Antibody Fv replacements against a QacR C-terminal domain protein

The starting design is an antibody Fv that sits on a mostly helical patch of its target, the transcription regulator QacR C-terminal domain-containing protein from Pelotomaculum. Nothing here was tested in the lab, so all structures and binding effects are model predictions.

Target: MFLYLEEQTFTEWWEQLDKIFSHCESVTEKLYAYGDFISGIERPLNSAEREFIGKVGTDSEAGKKFVAIVNKSFENIKKFISEGIASGECRNENLFELSFIISCFYSGLSRYSSYMMDKEASKVLYRKATTLLLHGISPRSGT

Starting Fv: VH: EVQLEESGGGLVTPGGSLRLSCAASGYTFDNSILSWVRQTPEKRLEWVAFILSDVNYTSYPDTVKGRFTISRDDAKNTLYLQMSSLQSEDTAMYYCTRSIKNESFYWGRGTTLTVSS VL: QAVVTQESALTTSPGETVTLTCRSSTGAITTGDMANWVQEKPDHLFTGLIGATNNRFAGVPVRFSGSLIGGKAALTITGAQTEDEAIYFCALRTYFRYVFGGGTKLTVL

Co-folded model of the target and the binder:
Amino acid sequence: MFLYLEEQTFTEWWEQLDKIFSHCESVTEKLYAYGDFISGIERPLNSAEREFIGKVGTDSEAGKKFVAIVNKSFENIKKFISEGIASGECRNENLFELSFIISCFYSGLSRYSSYMMDKEASKVLYRKATTLLLHGISPRSGT
Amino acid sequence: EVQLEESGGGLVTPGGSLRLSCAASGYTFDNSILSWVRQTPEKRLEWVAFILSDVNYTSYPDTVKGRFTISRDDAKNTLYLQMSSLQSEDTAMYYCTRSIKNESFYWGRGTTLTVSS
Amino acid sequence: QAVVTQESALTTSPGETVTLTCRSSTGAITTGDMANWVQEKPDHLFTGLIGATNNRFAGVPVRFSGSLIGGKAALTITGAQTEDEAIYFCALRTYFRYVFGGGTKLTVL
């Protein structure tokens, strides 16, 4: 039950994101749109997910299915970051590490912003955060 | 061929409200960014709002946030701009636009809003 | 917010090549700024020409081209024609939001 609902939720979110991304003409735009999207959802499930996997283990059938759901969302992030590396918008660095850092960056914002600020202030924060991220992942000046 | 026709402009006193409409042809698929852009009497162009054709994803600049609302009616293929708390700085020609990724950036002929006491 | 600056006016002759430029107050313009070029003719007739820096929209004559030159967005008209006399606006786009320049009046004599 938990895994089925979790999978449906992530599928619906990525369907909406794919529609938004289809209008984007750069990875810069995709990152801003991703930040806006994440700022508007209420999904503080990290503790529930951790408790679930701690009980069943990653090698069980239920654990393997959970890992597959998490990996699918991460692969979607890797996909558009790889586009940014190919286009020259992002530094040509380790794709896994870059994508993992970006995923954690927005997850951390999501965890705390929903408790500490209203949605309008949160959107402003996410846009500023995306600007900082882009400065860190863009090709260095003079390269 | 995409055609955009704005309507609903007029003369409004400060603090008033007005709704602009934009009838669009060729609005049938994903990939459209629908926007309102205004040209002030000083001939400056300012983006006012956008909405995506296939998802309710919108944004506004701070100058109009909380006063203006963009919306669409997919069945009527029509874009709207609901404006409230109008001020003299809102006086402009308002254009409906439709951007289709890698293909086009269509503009209507505009409708005039004058905010005057 | 960024201020987008363009030449106020340029003059060219039929058959000549002319380049209009667009500069941002926040630094060099890159492909991530998604520069667009829009033409305004009398009476308020706006036509999109170029998107995503160098992508010519459908139906736009091939004499119009977009590029980045020295940290500026550029619109080049190769072989200008008398009907190209118009006002040309540069617009930079960040996640669907446009910031427009003041426009360049191009005169073709």

Numbering runs sequentially along each chain, without an antibody scheme. HC and LC mark the binder's heavy and light chains, and unprefixed residues belong to the target.

HC I33, L52 and D54 gather around H23, while HC Y57 lies across I20, A33 and D36. HC K101 and LC R93 meet the short loop containing C24 and E25, and LC T94, Y95 and F96 cover a surface running from I20 to Y32 and R127. Each mutant is built on and compared with the baseline, meaning the best design so far.

1. HC D54Y/K101R comes out far behind in the prediction. In the baseline, HC D54 hydrogen-bonds to H23, and HC K101 bonds to the backbone of S22 and C24 while resting on E25. The mutant has no reliable pose. Arginine keeps the charge, but its broad head may fit this backbone site poorly, and the bulky tyrosine could equally be responsible.

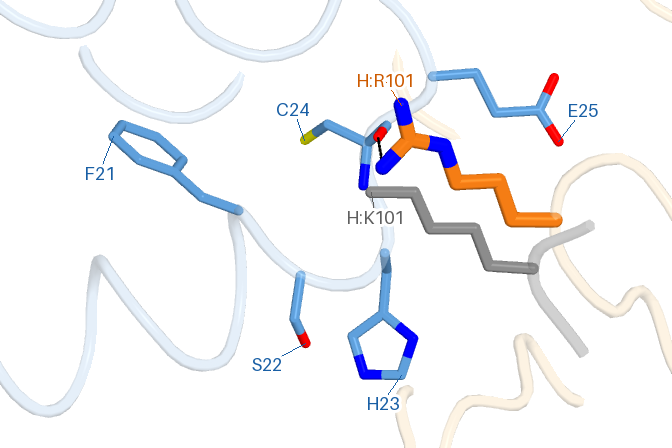
HC K101R near S22, C24 and E25, with the old side chain gray, the new one orange and target residues blue. Only one of the repeated predictions is pictured each time, with dashes for its possible hydrogen bonds; only those that persist from model to model count as bonds in the text.

2. With HC Y57M/LC F96W, the modelled interface deteriorates. HC Y57 normally packs on I20, A33 and D36 and hydrogen-bonds to D36, a bond methionine cannot reproduce. Tryptophan needs more room than LC F96 occupies against I20, H23 and C24. Either could hurt, but the mutant's placement is too uncertain to tell.

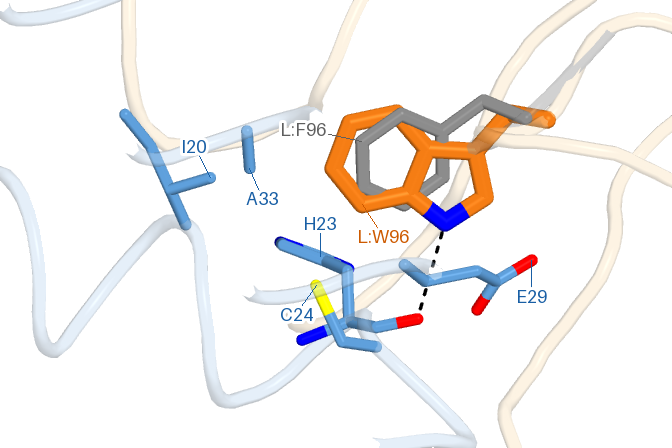
LC F96W with I20, H23, C24, E29 and A33.

3. HC I33Y on its own comes out behind in the prediction. The isoleucine packs against H23, and the model cannot place the tyrosine version with confidence. Perhaps the larger ring is hard to accommodate in this baseline.

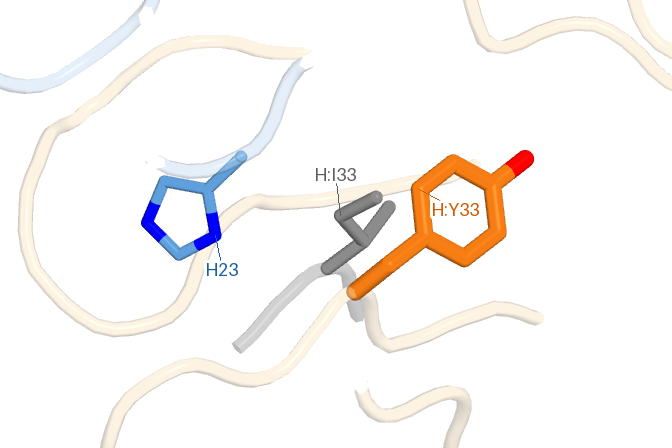
HC I33Y beside H23.

4. HC L52I/LC Y95L makes the modelled interface deteriorate. HC L52 contacts I20 and H23, while LC Y95 packs on E29, Y32 and R127 and hydrogen-bonds to R127. The replacements move a branch point and remove an aromatic ring and its hydroxyl. No dependable pose emerges to show which matters.

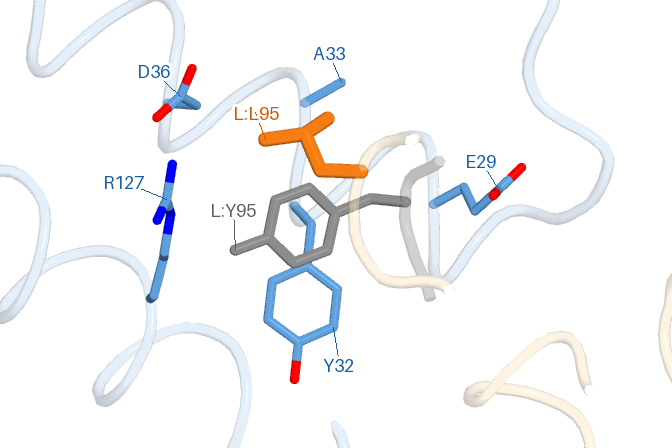
LC Y95L among E29, Y32, A33, D36 and R127.

5. HC D54L/LC T94L comes out about level in the prediction, so the baseline stays. HC L54 packs on H23 and hydrogen-bonds to it through its own backbone, and LC L94 rests on Y32 as the threonine did. HC N31 gains a bond to the S22 backbone, while HC I33 loses H23. These exchanges may cancel, and the aspartate appears dispensable here.

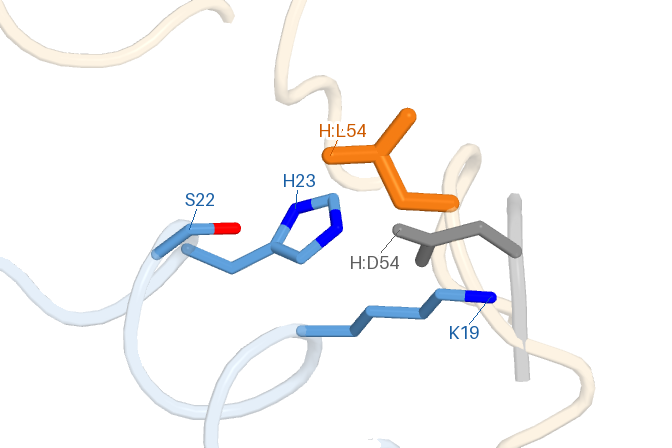
HC D54L near K19, S22 and H23.

6. The prediction puts HC S32K/D54S behind. HC S32 only grazes H23, and HC D54 hydrogen-bonds to it. The mutant cannot be docked convincingly. Since mutant 5 manages without the aspartate, plausible causes are a serine too small to compensate or a long lysine crowding the site.

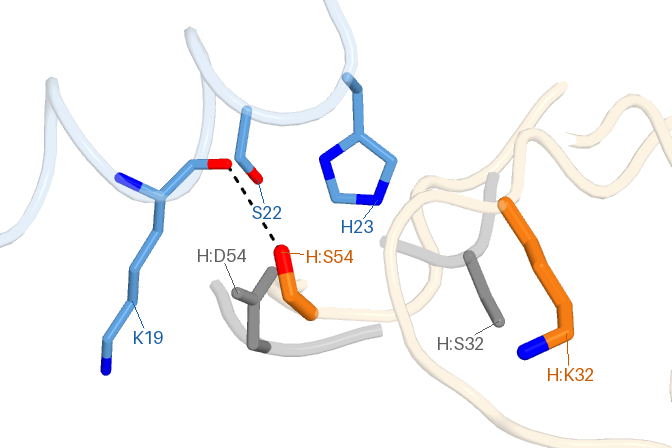
HC S32K/D54S with K19, S22 and H23.

7. For HC I33Q/LC R93Y, the modelled interface deteriorates. LC R93 forms salt bridges with E25 and E29 and bonds to the H23 backbone. A neutral tyrosine cannot supply those bridges, which makes it a likely suspect. However, glutamine also replaces the nonpolar contact of HC I33 with H23, and the resulting pose is unresolved.

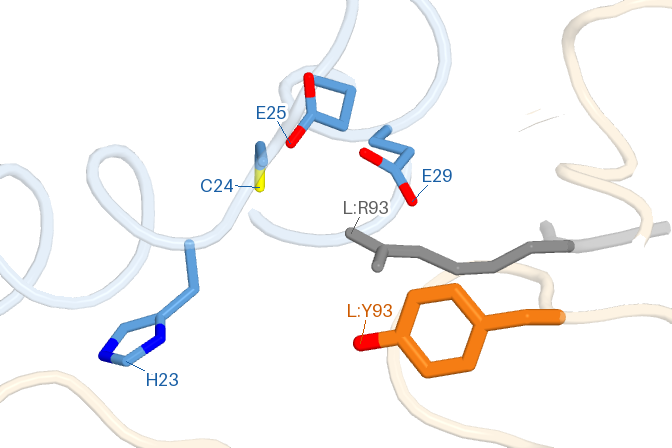
LC R93Y facing H23, C24, E25 and E29.

8. LC Y95I comes out ahead in the prediction and becomes the baseline. The tyrosine's contacts with E29 and R127 disappear, and isoleucine packs on Y32 and A33 instead. A compact, branched side chain may sit more snugly on this helix face. The similar leucine in mutant 4 came with an HC replacement, so that result says little about leucine itself.

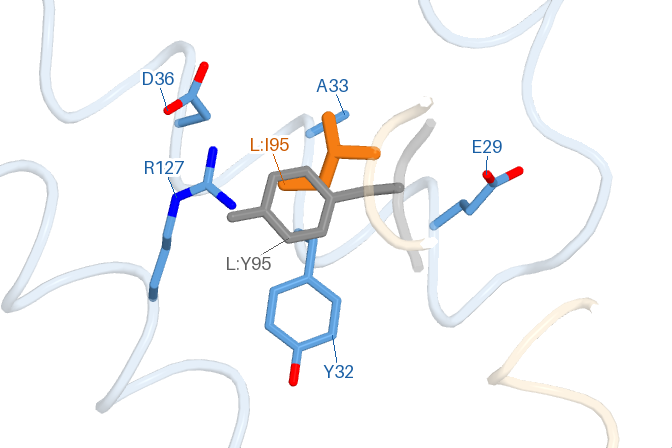
LC Y95I with E29, Y32, A33, D36 and R127.

9. HC K101Y sends the design far behind in the prediction. In this baseline, the lysine bonds to the C24 backbone and packs on C24 and E25, whereas the mutant finds no trustworthy pose. Together with mutant 1, this suggests that the site suits a slender, flexible side chain with a positive tip.

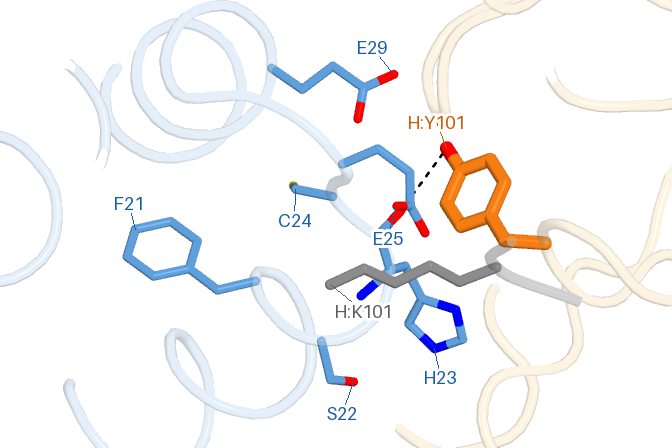
HC K101Y near S22, C24, E25 and E29.

10. The modelled interface deteriorates sharply with HC D54Y/LC T94I. The original residues hydrogen-bond to H23 and pack on Y32, respectively, and the new contacts cannot be determined. Both mutants containing HC Y54 fare very poorly, hinting that a ring is too large here, though neither isolates it.

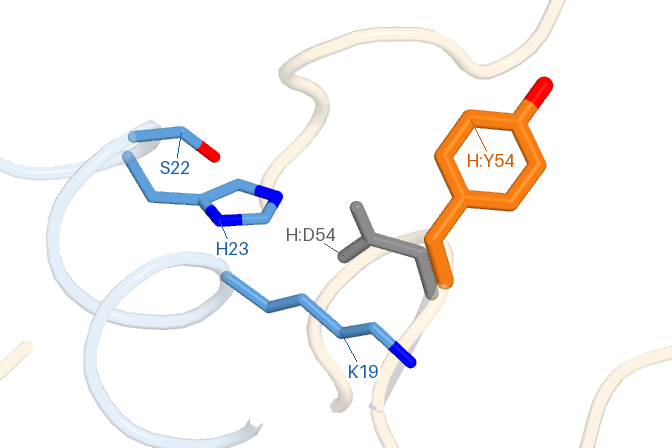
HC D54Y beside K19, S22 and H23.

11. With LC T31P/M34T, the modelled interface improves, and both replacements are kept. LC M34 only packed on E25, while threonine adds a hydrogen bond. Position 31 goes from no stable contact to brushing S26 and E89. The backbones of LC G32 and A52 now bond to S26 and E25, respectively, although LC R97 loses a salt bridge to D36 present in the previous baseline. A shorter side chain and a stiffening proline may together seat the loop closer.

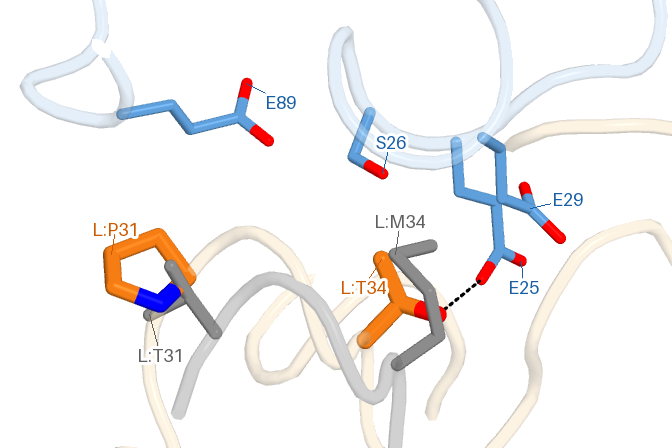
LC T31P/M34T with E25, S26, E29 and E89.

12. HC I33Y/S99K comes out ahead in the prediction and is carried forward. HC S99 had no steady contact, but lysine reaches E25 and forms a salt bridge. HC Y33 only skims H23, where isoleucine packed, and LC A52 loses its backbone bond to E25. Because HC I33Y alone did worse in mutant 3, the new charge pair is the likelier benefit, although the baseline has changed since then.

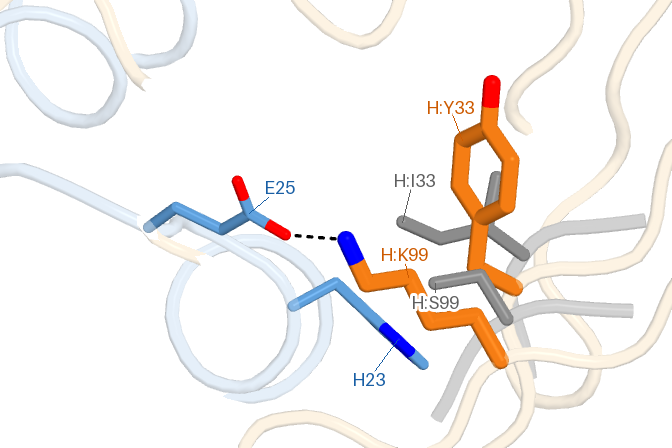
HC I33Y/S99K near H23 and E25.

13. LC N36G/Y98N falls behind in the prediction. LC N36 has only a glancing contact with E25, which glycine loses, and neither residue at LC 98 holds onto the target. HC K101 also stops packing on C24. Direct contacts explain little, but the smaller side chains may leave the binding loops less well supported.

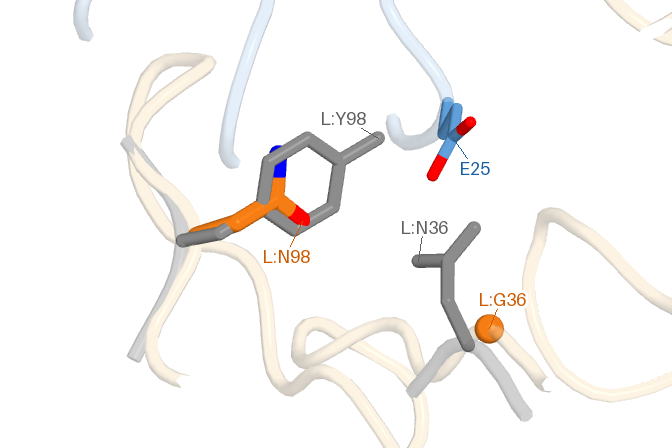
LC N36G/Y98N with E25.

14. LC F96Y/Y98W improves the modelled interface and becomes the baseline. LC F96 packed on I20, H23, C24 and E29, whereas the tyrosine lies against Y32 and R127. LC I95 now covers H23, C24, E29 and A33 and makes the backbone bond to E29, so the loop appears to have shifted. LC W98, like its predecessor, has no steady target contact and could act by shaping the loop. The two contributions cannot be separated.

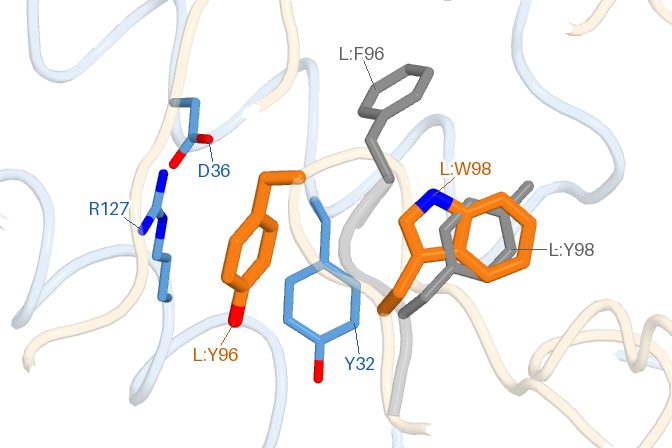
LC F96Y/Y98W near Y32, D36 and R127, with the old binder laid onto the new pose.

15. HC S32D/Y57M ends up far behind in the prediction. Aspartate grazes H23 just as serine did. Methionine keeps the I20 contact but loses the tyrosine's packing on A33 and D36 and its hydrogen bond to D36. New contacts from HC N31 to K19 and S22 do not make up the difference. With mutant 2, this points to the value of HC Y57, although both involve a second replacement.

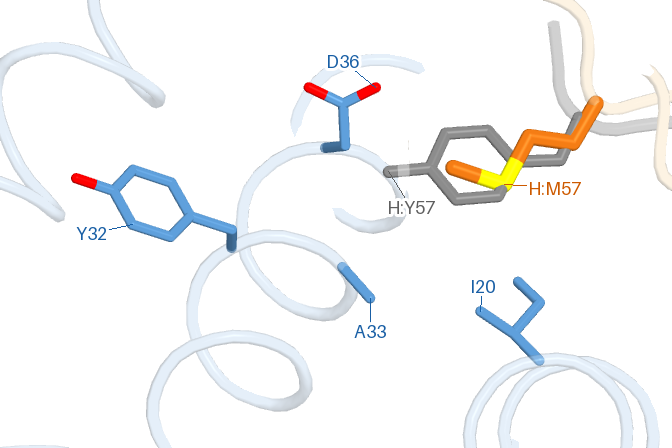
HC Y57M with I20, Y32, A33 and D36.

The best design overall is mutant 14, carrying HC I33Y/S99K and LC T31P/M34T/Y95I/F96Y/Y98W. It comes out far ahead of the start in the prediction, with a confidently modelled interface.

Final Fv: VH: EVQLEESGGGLVTPGGSLRLSCAASGYTFDNSYLSWVRQTPEKRLEWVAFILSDVNYTSYPDTVKGRFTISRDDAKNTLYLQMSSLQSEDTAMYYCTRKIKNESFYWGRGTTLTVSS VL: QAVVTQESALTTSPGETVTLTCRSSTGAITPGDTANWVQEKPDHLFTGLIGATNNRFAGVPVRFSGSLIGGKAALTITGAQTEDEAIYFCALRTIYRWVFGGGTKLTVL

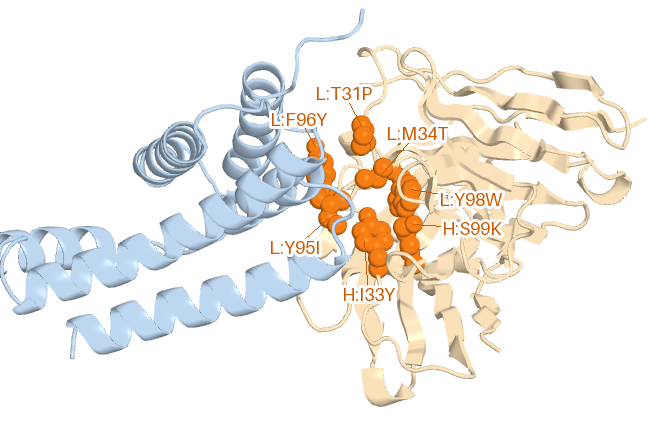
The final complex, with the target pale blue, the binder pale orange and side chains that differ from the start as orange spheres.

For this target, the predictions favor positive side chains around the acidic E25 and E29: LC R93 and HC K99 for salt bridges, and HC K101 against the C24 backbone. A small residue such as LC T34 fits alongside them. The surface formed by I20, H23, C24 and A33 suits aliphatic packing from HC L52, HC V55 and LC I95. Tyrosines serve at its edges, with HC Y57 bonding to D36 and LC Y96 lying against Y32 and R127.

The clearest thing to avoid is tyrosine at HC 101. On the weaker evidence of paired replacements, the predictions also disfavor a ring at HC 54, methionine at HC 57, losing the charge at LC 93, and shrinking LC 36 and 98 together.